The binder covers a surface of a porin family protein from uncultured Tenacibaculum sp., where helices, strands and loops present aromatic and aliphatic side chains among charged and polar ones.

Target sequence: MKYSKLLSLIVFVLISKTGLSQNKFLLGVSSGVNYTTSYGSEYANGFFDSGFSYQLGVTSEYKLNESLSLKAELSYDRQRIIVDENSILYNSQDPIFTNVPQFEEIFHYLVLPVLVKYKFQKESSFFINGGFSFGYLMNAVRRTEVGSNVSYRDLTSYDSFTFGAVLGVGKEIKLNTKHNLTLELRNTLGLNNLSDFEPLKLNSLSFIVGWNFTL

Starting minibinder, 93 residues: SALEVLKKIAEKFSEEELKRFKNLAFLLQFKWKDGDEEMNEEKVKEKAKKALGGLSEEEIDEIAKLLYEIRDDLKKLREEIDEILKEKRRKRR

The two are predicted to dock like this:
């Protein structure tokens, strides 16, 4: 058995909700690009560089009225920050260090944003999203590059759970009565430290494209 | 103890050397937090040369050996370096 009964229950709940909330309930898929930085200490602010990564997920939205919605999303959210060893050791961003040892901390999160959406107009309109995100760290790895040599190692020092504040702005483009496209610029500000080692929190800016349909 | 020897060595450093020494301690600590066994004494010496390039080869070798000995206590070293920096800044006034 194991997960088939749980999957059936999840599908039944989703089907039940669509039958009760037609025209108010939207489901969708999303993908986006993440730009992640770190903060929370002298080293988090100064010695870690921003990294690009991506996210993929599914979205649900329940319209409360013409302007307000509740959203819940579930996504795979890859976060990445970069450490330049020579920047740390020399305390310098001098380009003469262009062939510099580099390593990356890569975080694989399963994330559940819970948001309130405000839409300014009924049809193709601008919106604001606000709320919180809850993340579970599936694993973290360090990618080390020295010259042409690349190695990976699993990281075990990071906490399994993360919590963040979310604020986003975007545009909803109505394609027809059942489908819309969303473009969103979203900031997710991590509120807890990733581990006990050093105060270190992630701050990400994401560009997200969604394709949603009304049930 | 190795920490006390490193403290005495650090008390002779300039303010810029102290900042680099603190950053070296942080980098080593950060690499070792997840069990980087490839970070041996020789590699510590290579990074110490980069951070503290104005010192003699014998001084670098001693510092690298001591840093490796206290690899579990590098947070304490960073704290001692901060105290030395505070003292030097206070005396400049």
């Amino acid at each position: 058995m194991k997960y088939s009964k749980l999957l059936s229950l999840i599908v039944f709940v989703l089907i039940s909700k669509t039958g009760l909330s037609q025209n108010k309930f939207l489901l969708g898929v999303s993908s986006g690009v993440n730009y992640t930085t770190s903060y929370g200490s002298e080293y988090a602010n100064g010695f870690f560089d921003s990294g690009f990564s991506y996210q993929l997920g599914v979205t649900s939205e329940y319209k409360l009225n013409e302007s307000l919605s509740l959203k819940a999303e579930l996504s795979y959210d890859r976060q990445r920050i970069i450490v330049d060893e020579n920047s740390i050791l020399y305390n310098s961003q001098d380009p003469i260090f262009t062939n510099v040892p580099q390593f990356e901390e890569i975080f694989h999160y399963l994330v559940l944003p819970v948001l309130v959406k405000y839409k300014f107009q009924k049809e193709s309109s601008f919106f604001i999203n606000g709320g919180f995100s809850f993340g579970y760290l599936m694993n973290a790895v360090r990618r080390t590059e020295v010259g042409s040599n690349v190695s990976y190692r699993d990281l075990t020092s990071y906490d399994s759970f993360t919590f963040g504040a979310v604020l986003g702005v975007g545009k909803e483009i109505k394609l027809n009565t059942k489908h819309n496209l969303t473009l969103e610029l979203r900031n997710t500000l991590g509120l807890n430290n990733l581990s006990d080692f050093e105060p270190l929190k992630l701050n990400s800016l994401s560009f997200i494209v969604g394709w949603n349909f009304t049930l | 103890s190795a920490l006390e020897v490193l403290k005495k060595i650090a008390e002779k450093f300039s303010e810029e050397e102290l900042k680099r020494f603190k950053n070296l301690a942080f980098l080593l600590q950060f690499k070792w937090k997840d069990g980087d066994e490839e970070m041996n004494e020789e590699k510590v010496k290579e990074k110490a040369k980069k951070a503290l390039g104005g010192l003699s080869e014998e001084e670098i070798d001693e510092i690298a050996k001591l840093l490796y000995e206290i690899r579990d206590d590098l947070k304490k070293l960073r704290e001692e370096i901060d105290e030395i920096l505070k003292e030097k800044r206070r005396k400049r006034r």

Every structure and binding outcome here comes from computation, not experiment. Each trial makes its swaps in the best binder so far, called the incumbent.

## Trial 1

Q: What follows from swapping Asp34 to Arg and Asp36 to Thr?

A: The modelled interface deteriorates sharply. In a binder loop, Asp34 hydrogen-bonds to the backbone of target Thr156 and Ser157. Arginine gives up those bonds and pairs with target Asp196, binder Thr36 rests against target Arg153, and the binder shifts. The new contacts seem a poor substitute for the backbone bonds.

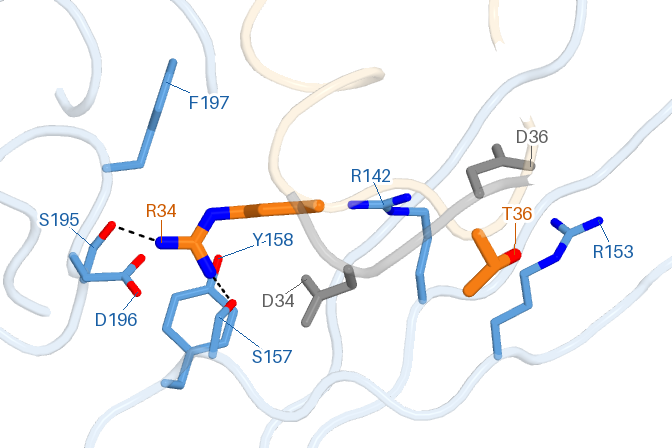
Asp34 to Arg and Asp36 to Thr, with old side chains gray, new ones orange, and target residues including Arg153, Ser157 and Asp196 blue. Each close-up shows one of several predicted models, with close polar atoms joined by dashes; only those that persist from model to model count as bonds in the text.

## Trial 2

Q: How do Asp34 to Met and Lys47 to Val fare?

A: They are expected to hurt. Methionine lies against target Tyr158 and Phe197 but cannot reproduce aspartate's hydrogen bonds. In binder helix 3, valine loses lysine's salt bridge to target Glu85. Either polar loss could be responsible.

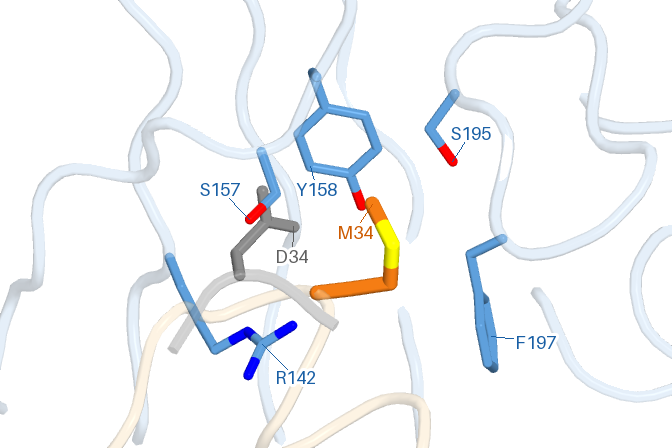
Asp34 to Met near target Ser157, Tyr158 and Phe197, with the old binder laid onto the new pose.

## Trial 3

Q: What about Leu27 to Lys with Arg78 to Trp?

A: The pair is predicted to be strongly deleterious. Leu27, in binder helix 2, nestles against target Ile88, Leu89 and Phe103, while Arg78, in binder helix 5, pairs with target Glu198. The variant cannot be placed reliably, plausibly because a charge enters an oily patch and a salt bridge disappears.

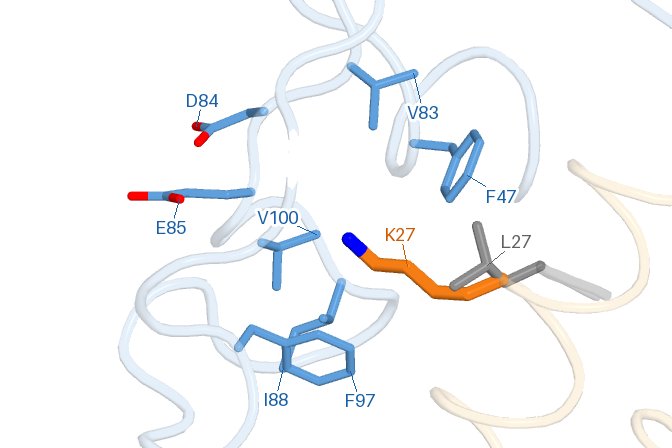
Leu27 to Lys, with target Phe47, Glu85 and Ile88.

## Trial 4

Q: What happens with Phe30 to Arg and Asp34 to Ser?

A: They are expected to hurt badly. Phe30, in binder helix 2, sits among target Phe48, Val83, Phe103 and Phe197. Arginine probably suits that hydrophobic pocket poorly, and serine lacks aspartate's reach and charge, but the model is too uncertain to show new contacts.

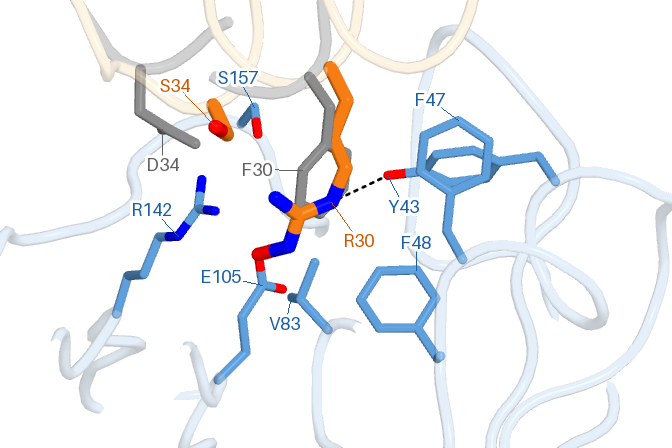
Phe30 to Arg and Asp34 to Ser, with target Phe48, Val83 and Ser157.

## Trial 5

Q: Where do Leu27 to Ile and Asp34 to Tyr lead?

A: The modelled interface deteriorates greatly. Isoleucine keeps hydrophobic company, exchanging target Phe103 for Phe47. Tyrosine meets target Tyr158 and Phe197 but forfeits the bonds to the backbone of target Thr156 and Ser157, which aromatic packing may be unable to replace.

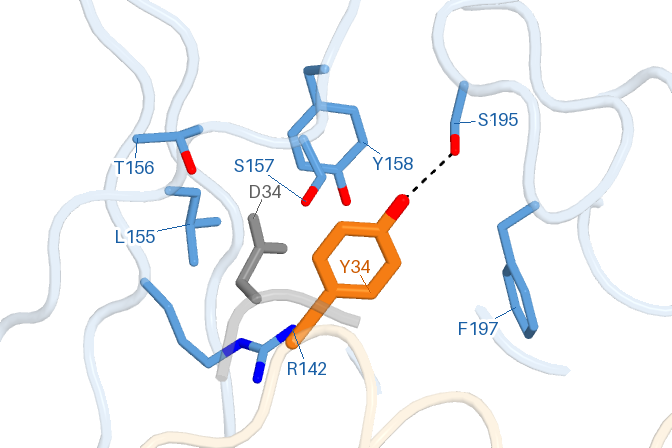
Asp34 to Tyr beside target Thr156, Ser157, Tyr158 and Phe197.

## Trial 6

Q: What is the effect of Phe30 to Tyr and Asp36 to Glu?

A: It is predicted to be deleterious. Tyrosine adds hydrogen bonds to target Glu105 and Arg142 but leaves target Phe197. Binder residue 36 only grazes target Arg153, before and after. The new bonds may not repay the cost of stripping water from the hydroxyl.

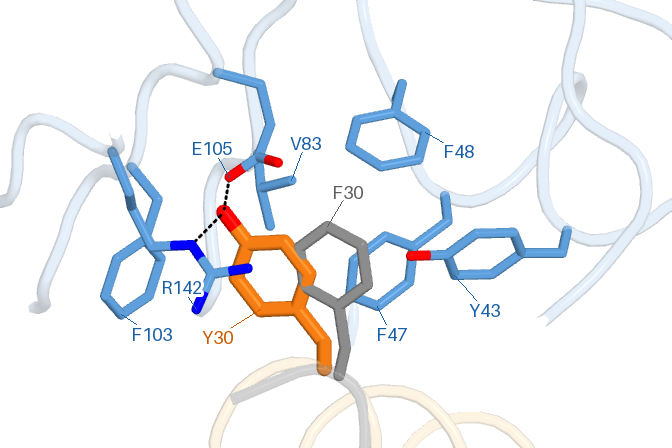
Phe30 to Tyr among target Phe48, Phe103, Glu105 and Arg142.

## Trial 7

Q: How does the binder respond to Leu27 to Ile and Phe30 to Val?

A: Its modelled interface deteriorates. Isoleucine loses target Ile88 and Phe103, while valine misses target Phe48, Val83 and Phe197; both now touch target Phe47. These side chains branch close to the backbone and probably fill the surface less well. The starting design remains the incumbent.

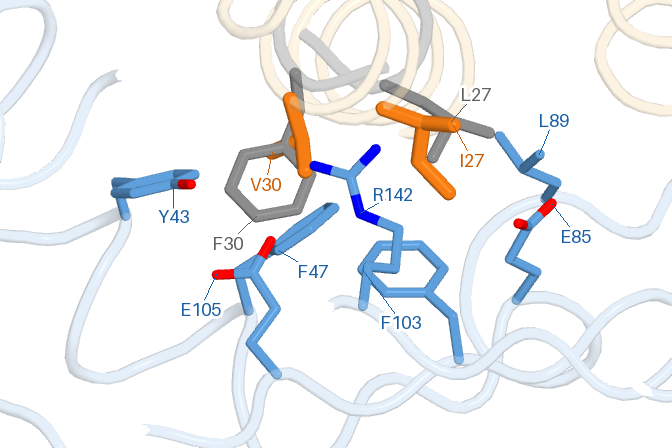
Phe30 to Val and Leu27 to Ile, with target Phe47, Leu89 and Phe103.

## Trial 8

Q: What comes of Leu27 to Tyr and Glu37 to Pro?

A: The modelled interface improves, and both swaps enter the incumbent. Tyrosine keeps leucine's packing and adds a hydrogen bond to target Glu85, although binder Lys31 loses its salt bridge there. Proline replaces a residue with no stable contact and merely brushes target Arg153, but may stiffen the binder loop. Their contributions cannot be separated.

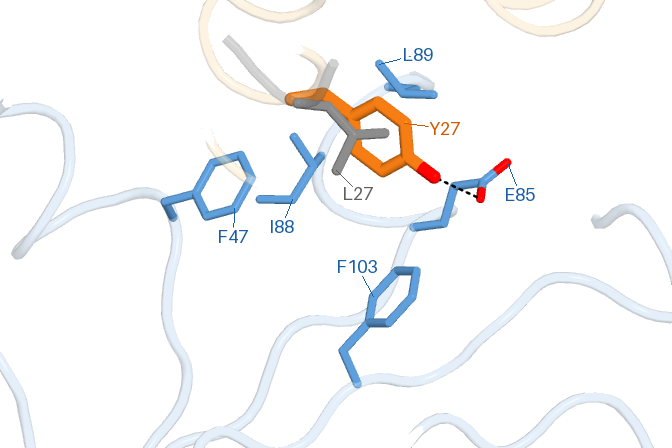
Leu27 to Tyr beside target Glu85, Ile88, Leu89 and Phe103.

## Trial 9

Q: How do Glu16 to Ser and Phe30 to Leu compare with the incumbent?

A: They are expected to hurt. Leucine retains target Phe48, Val83 and Phe103 and gains Phe197, but no longer packs against target Glu105 and Arg142. Position 16, in binder helix 2, makes no lasting target contact either way. The contacts leave the cause unclear.

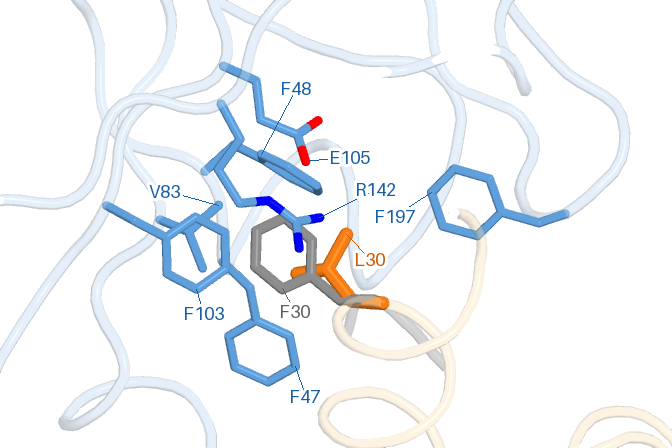
Phe30 to Leu among target Phe48, Val83, Phe103 and Phe197.

## Trial 10

Q: What do Asp34 to Asn and Arg78 to Lys do?

A: Though conservative, they are predicted to be highly deleterious. Lysine preserves the salt bridge to target Glu198. Asparagine still bonds to target Ser157 but loses the backbone bonds, and binder Lys33 parts from target Glu105. This suggests that the charged carboxylate matters beyond its shape.

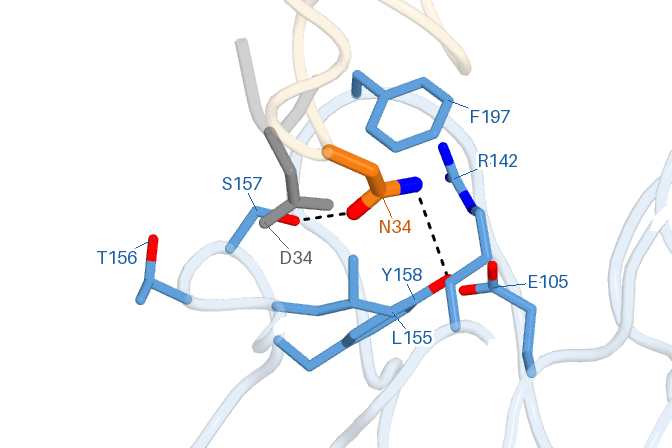
Asp34 to Asn near target Leu155, Thr156 and Ser157.

## Trial 11

Q: And Lys22 to Tyr with Asp34 to Leu?

A: These swaps are expected to hurt severely, and no dependable bound arrangement emerges. Tyrosine removes the charge that links binder helix 2 to target Glu42, and leucine's side chain cannot hydrogen-bond to target Thr156 or Ser157. Both losses may contribute.

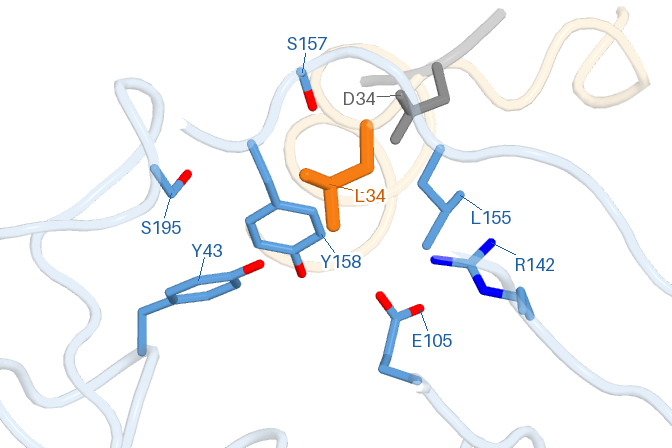
Asp34 to Leu, with target Leu155, Ser157 and Tyr158.

## Trial 12

Q: What results from Lys33 to Thr and Lys47 to His?

A: The modelled interface deteriorates. Lys33, in binder helix 2, pairs with target Glu105 and hydrogen-bonds to target Ser157 and Tyr158; the shorter threonine keeps only target Phe197. Histidine trades the salt bridge with target Glu85 for a hydrogen bond to target Tyr90. Long, positive side chains appear better matched to these acidic sites.

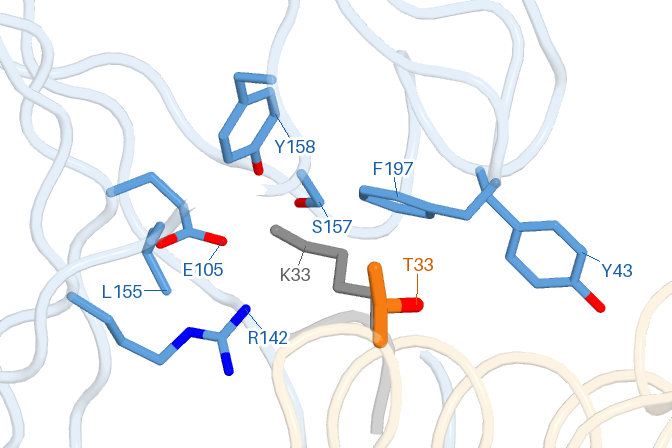
Lys33 to Thr beside target Glu105, Ser157, Tyr158 and Phe197.

## Trial 13

Q: How do Phe30 to Lys and Lys47 to Asn turn out?

A: Together they are predicted to be very deleterious. Binder Lys30 takes over target Glu105 from binder Lys33, but sheds most of the ring's packing and approaches the positive target Arg142. Asparagine keeps target Leu89 while losing Glu85. Repulsion and lost contacts probably outweigh the new pairing.

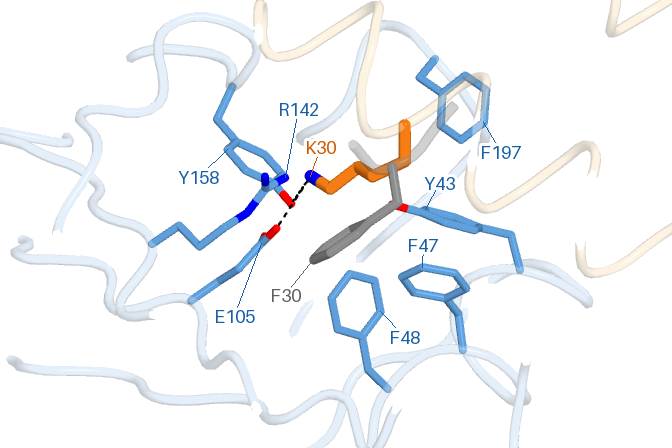
Phe30 to Lys near target Phe48, Glu105 and Arg142.

## Trial 14

Q: What follows Gln29 to Phe and Phe30 to Arg?

A: The modelled interface deteriorates steeply, leaving the binder's placement uncertain. In the incumbent, Gln29 leans from helix 2 onto target Phe197. A charge in the neighboring hydrophobic pocket is again a likely culprit, though the added ring could share the blame.

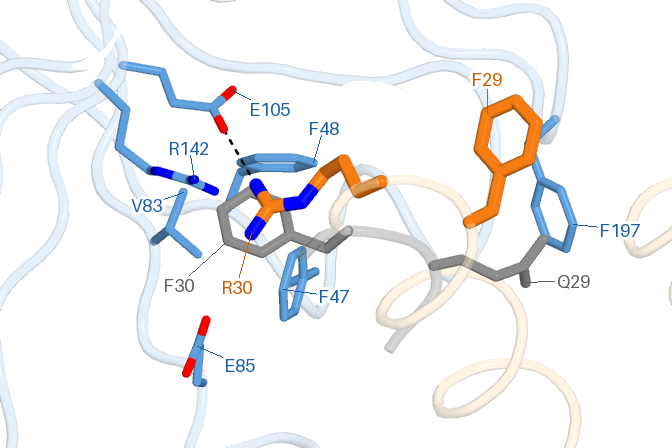
Phe30 to Arg and Gln29 to Phe, with target Phe48, Arg142 and Phe197.

## Trial 15

Q: What happens with Phe30 to Leu and Gly54 to Glu?

A: The pair is predicted to be beneficial and joins the incumbent. Glutamate reaches from a binder loop to hydrogen-bond with target Asn91, where glycine had no steady partner. Binder Lys50 gains a bond to target Thr98, while binder Lys22 loses target Glu42. Leucine makes the same contacts as in trial 9, so glutamate is the likelier source of the gain, though it is never tested alone.

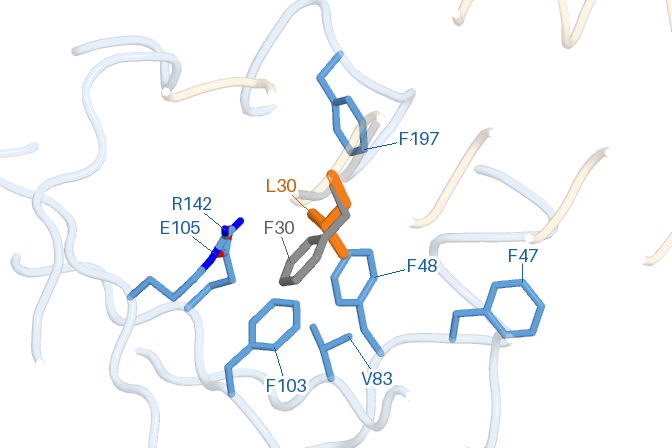
Phe30 to Leu, with target Phe48, Val83, Phe103 and Phe197.

## What the target wants

The best design carries Leu27 to Tyr, Phe30 to Leu, Glu37 to Pro and Gly54 to Glu. Its interface is confidently modelled and improves greatly on the start.

Final sequence: SALEVLKKIAEKFSEEELKRFKNLAFYLQLKWKDGDPEMNEEKVKEKAKKALGELSEEEIDEIAKLLYEIRDDLKKLREEIDEILKEKRRKRR

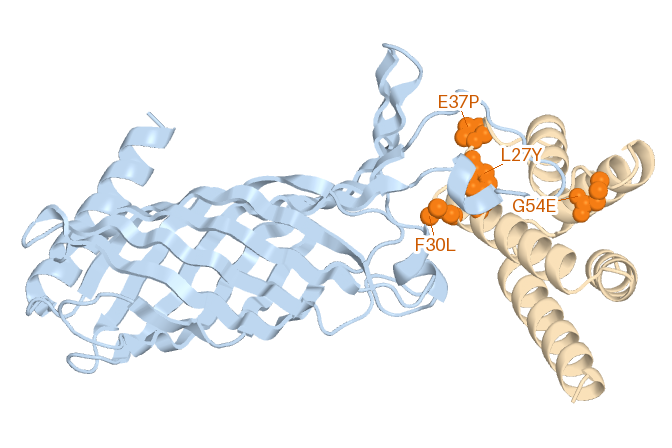
The whole final complex, with the target pale blue, the binder pale orange and the side chains that differ from the start as orange spheres.

The predictions favor a hydrophobic face on binder helix 2. Phe26 lies against target Tyr43, Phe48 and Phe197, leucine or phenylalanine at position 30 fills the adjoining pocket, and tyrosine at 27 combines packing with a bond to target Glu85.

Around that face, they favor specific polar partners on the binder: Asp34 for the backbone of target Thr156 and Ser157, Lys33 for target Glu105, Lys47 for target Glu85, Arg78 for target Glu198, and probably Glu54 for target Asn91.

Because the swaps come in pairs, each preference is an inference. With that caution, the predictions argue against replacing binder Asp34, shortening the lysines at 33 and 47, placing valine or tyrosine at 30, or putting a positive charge at 27 or 30.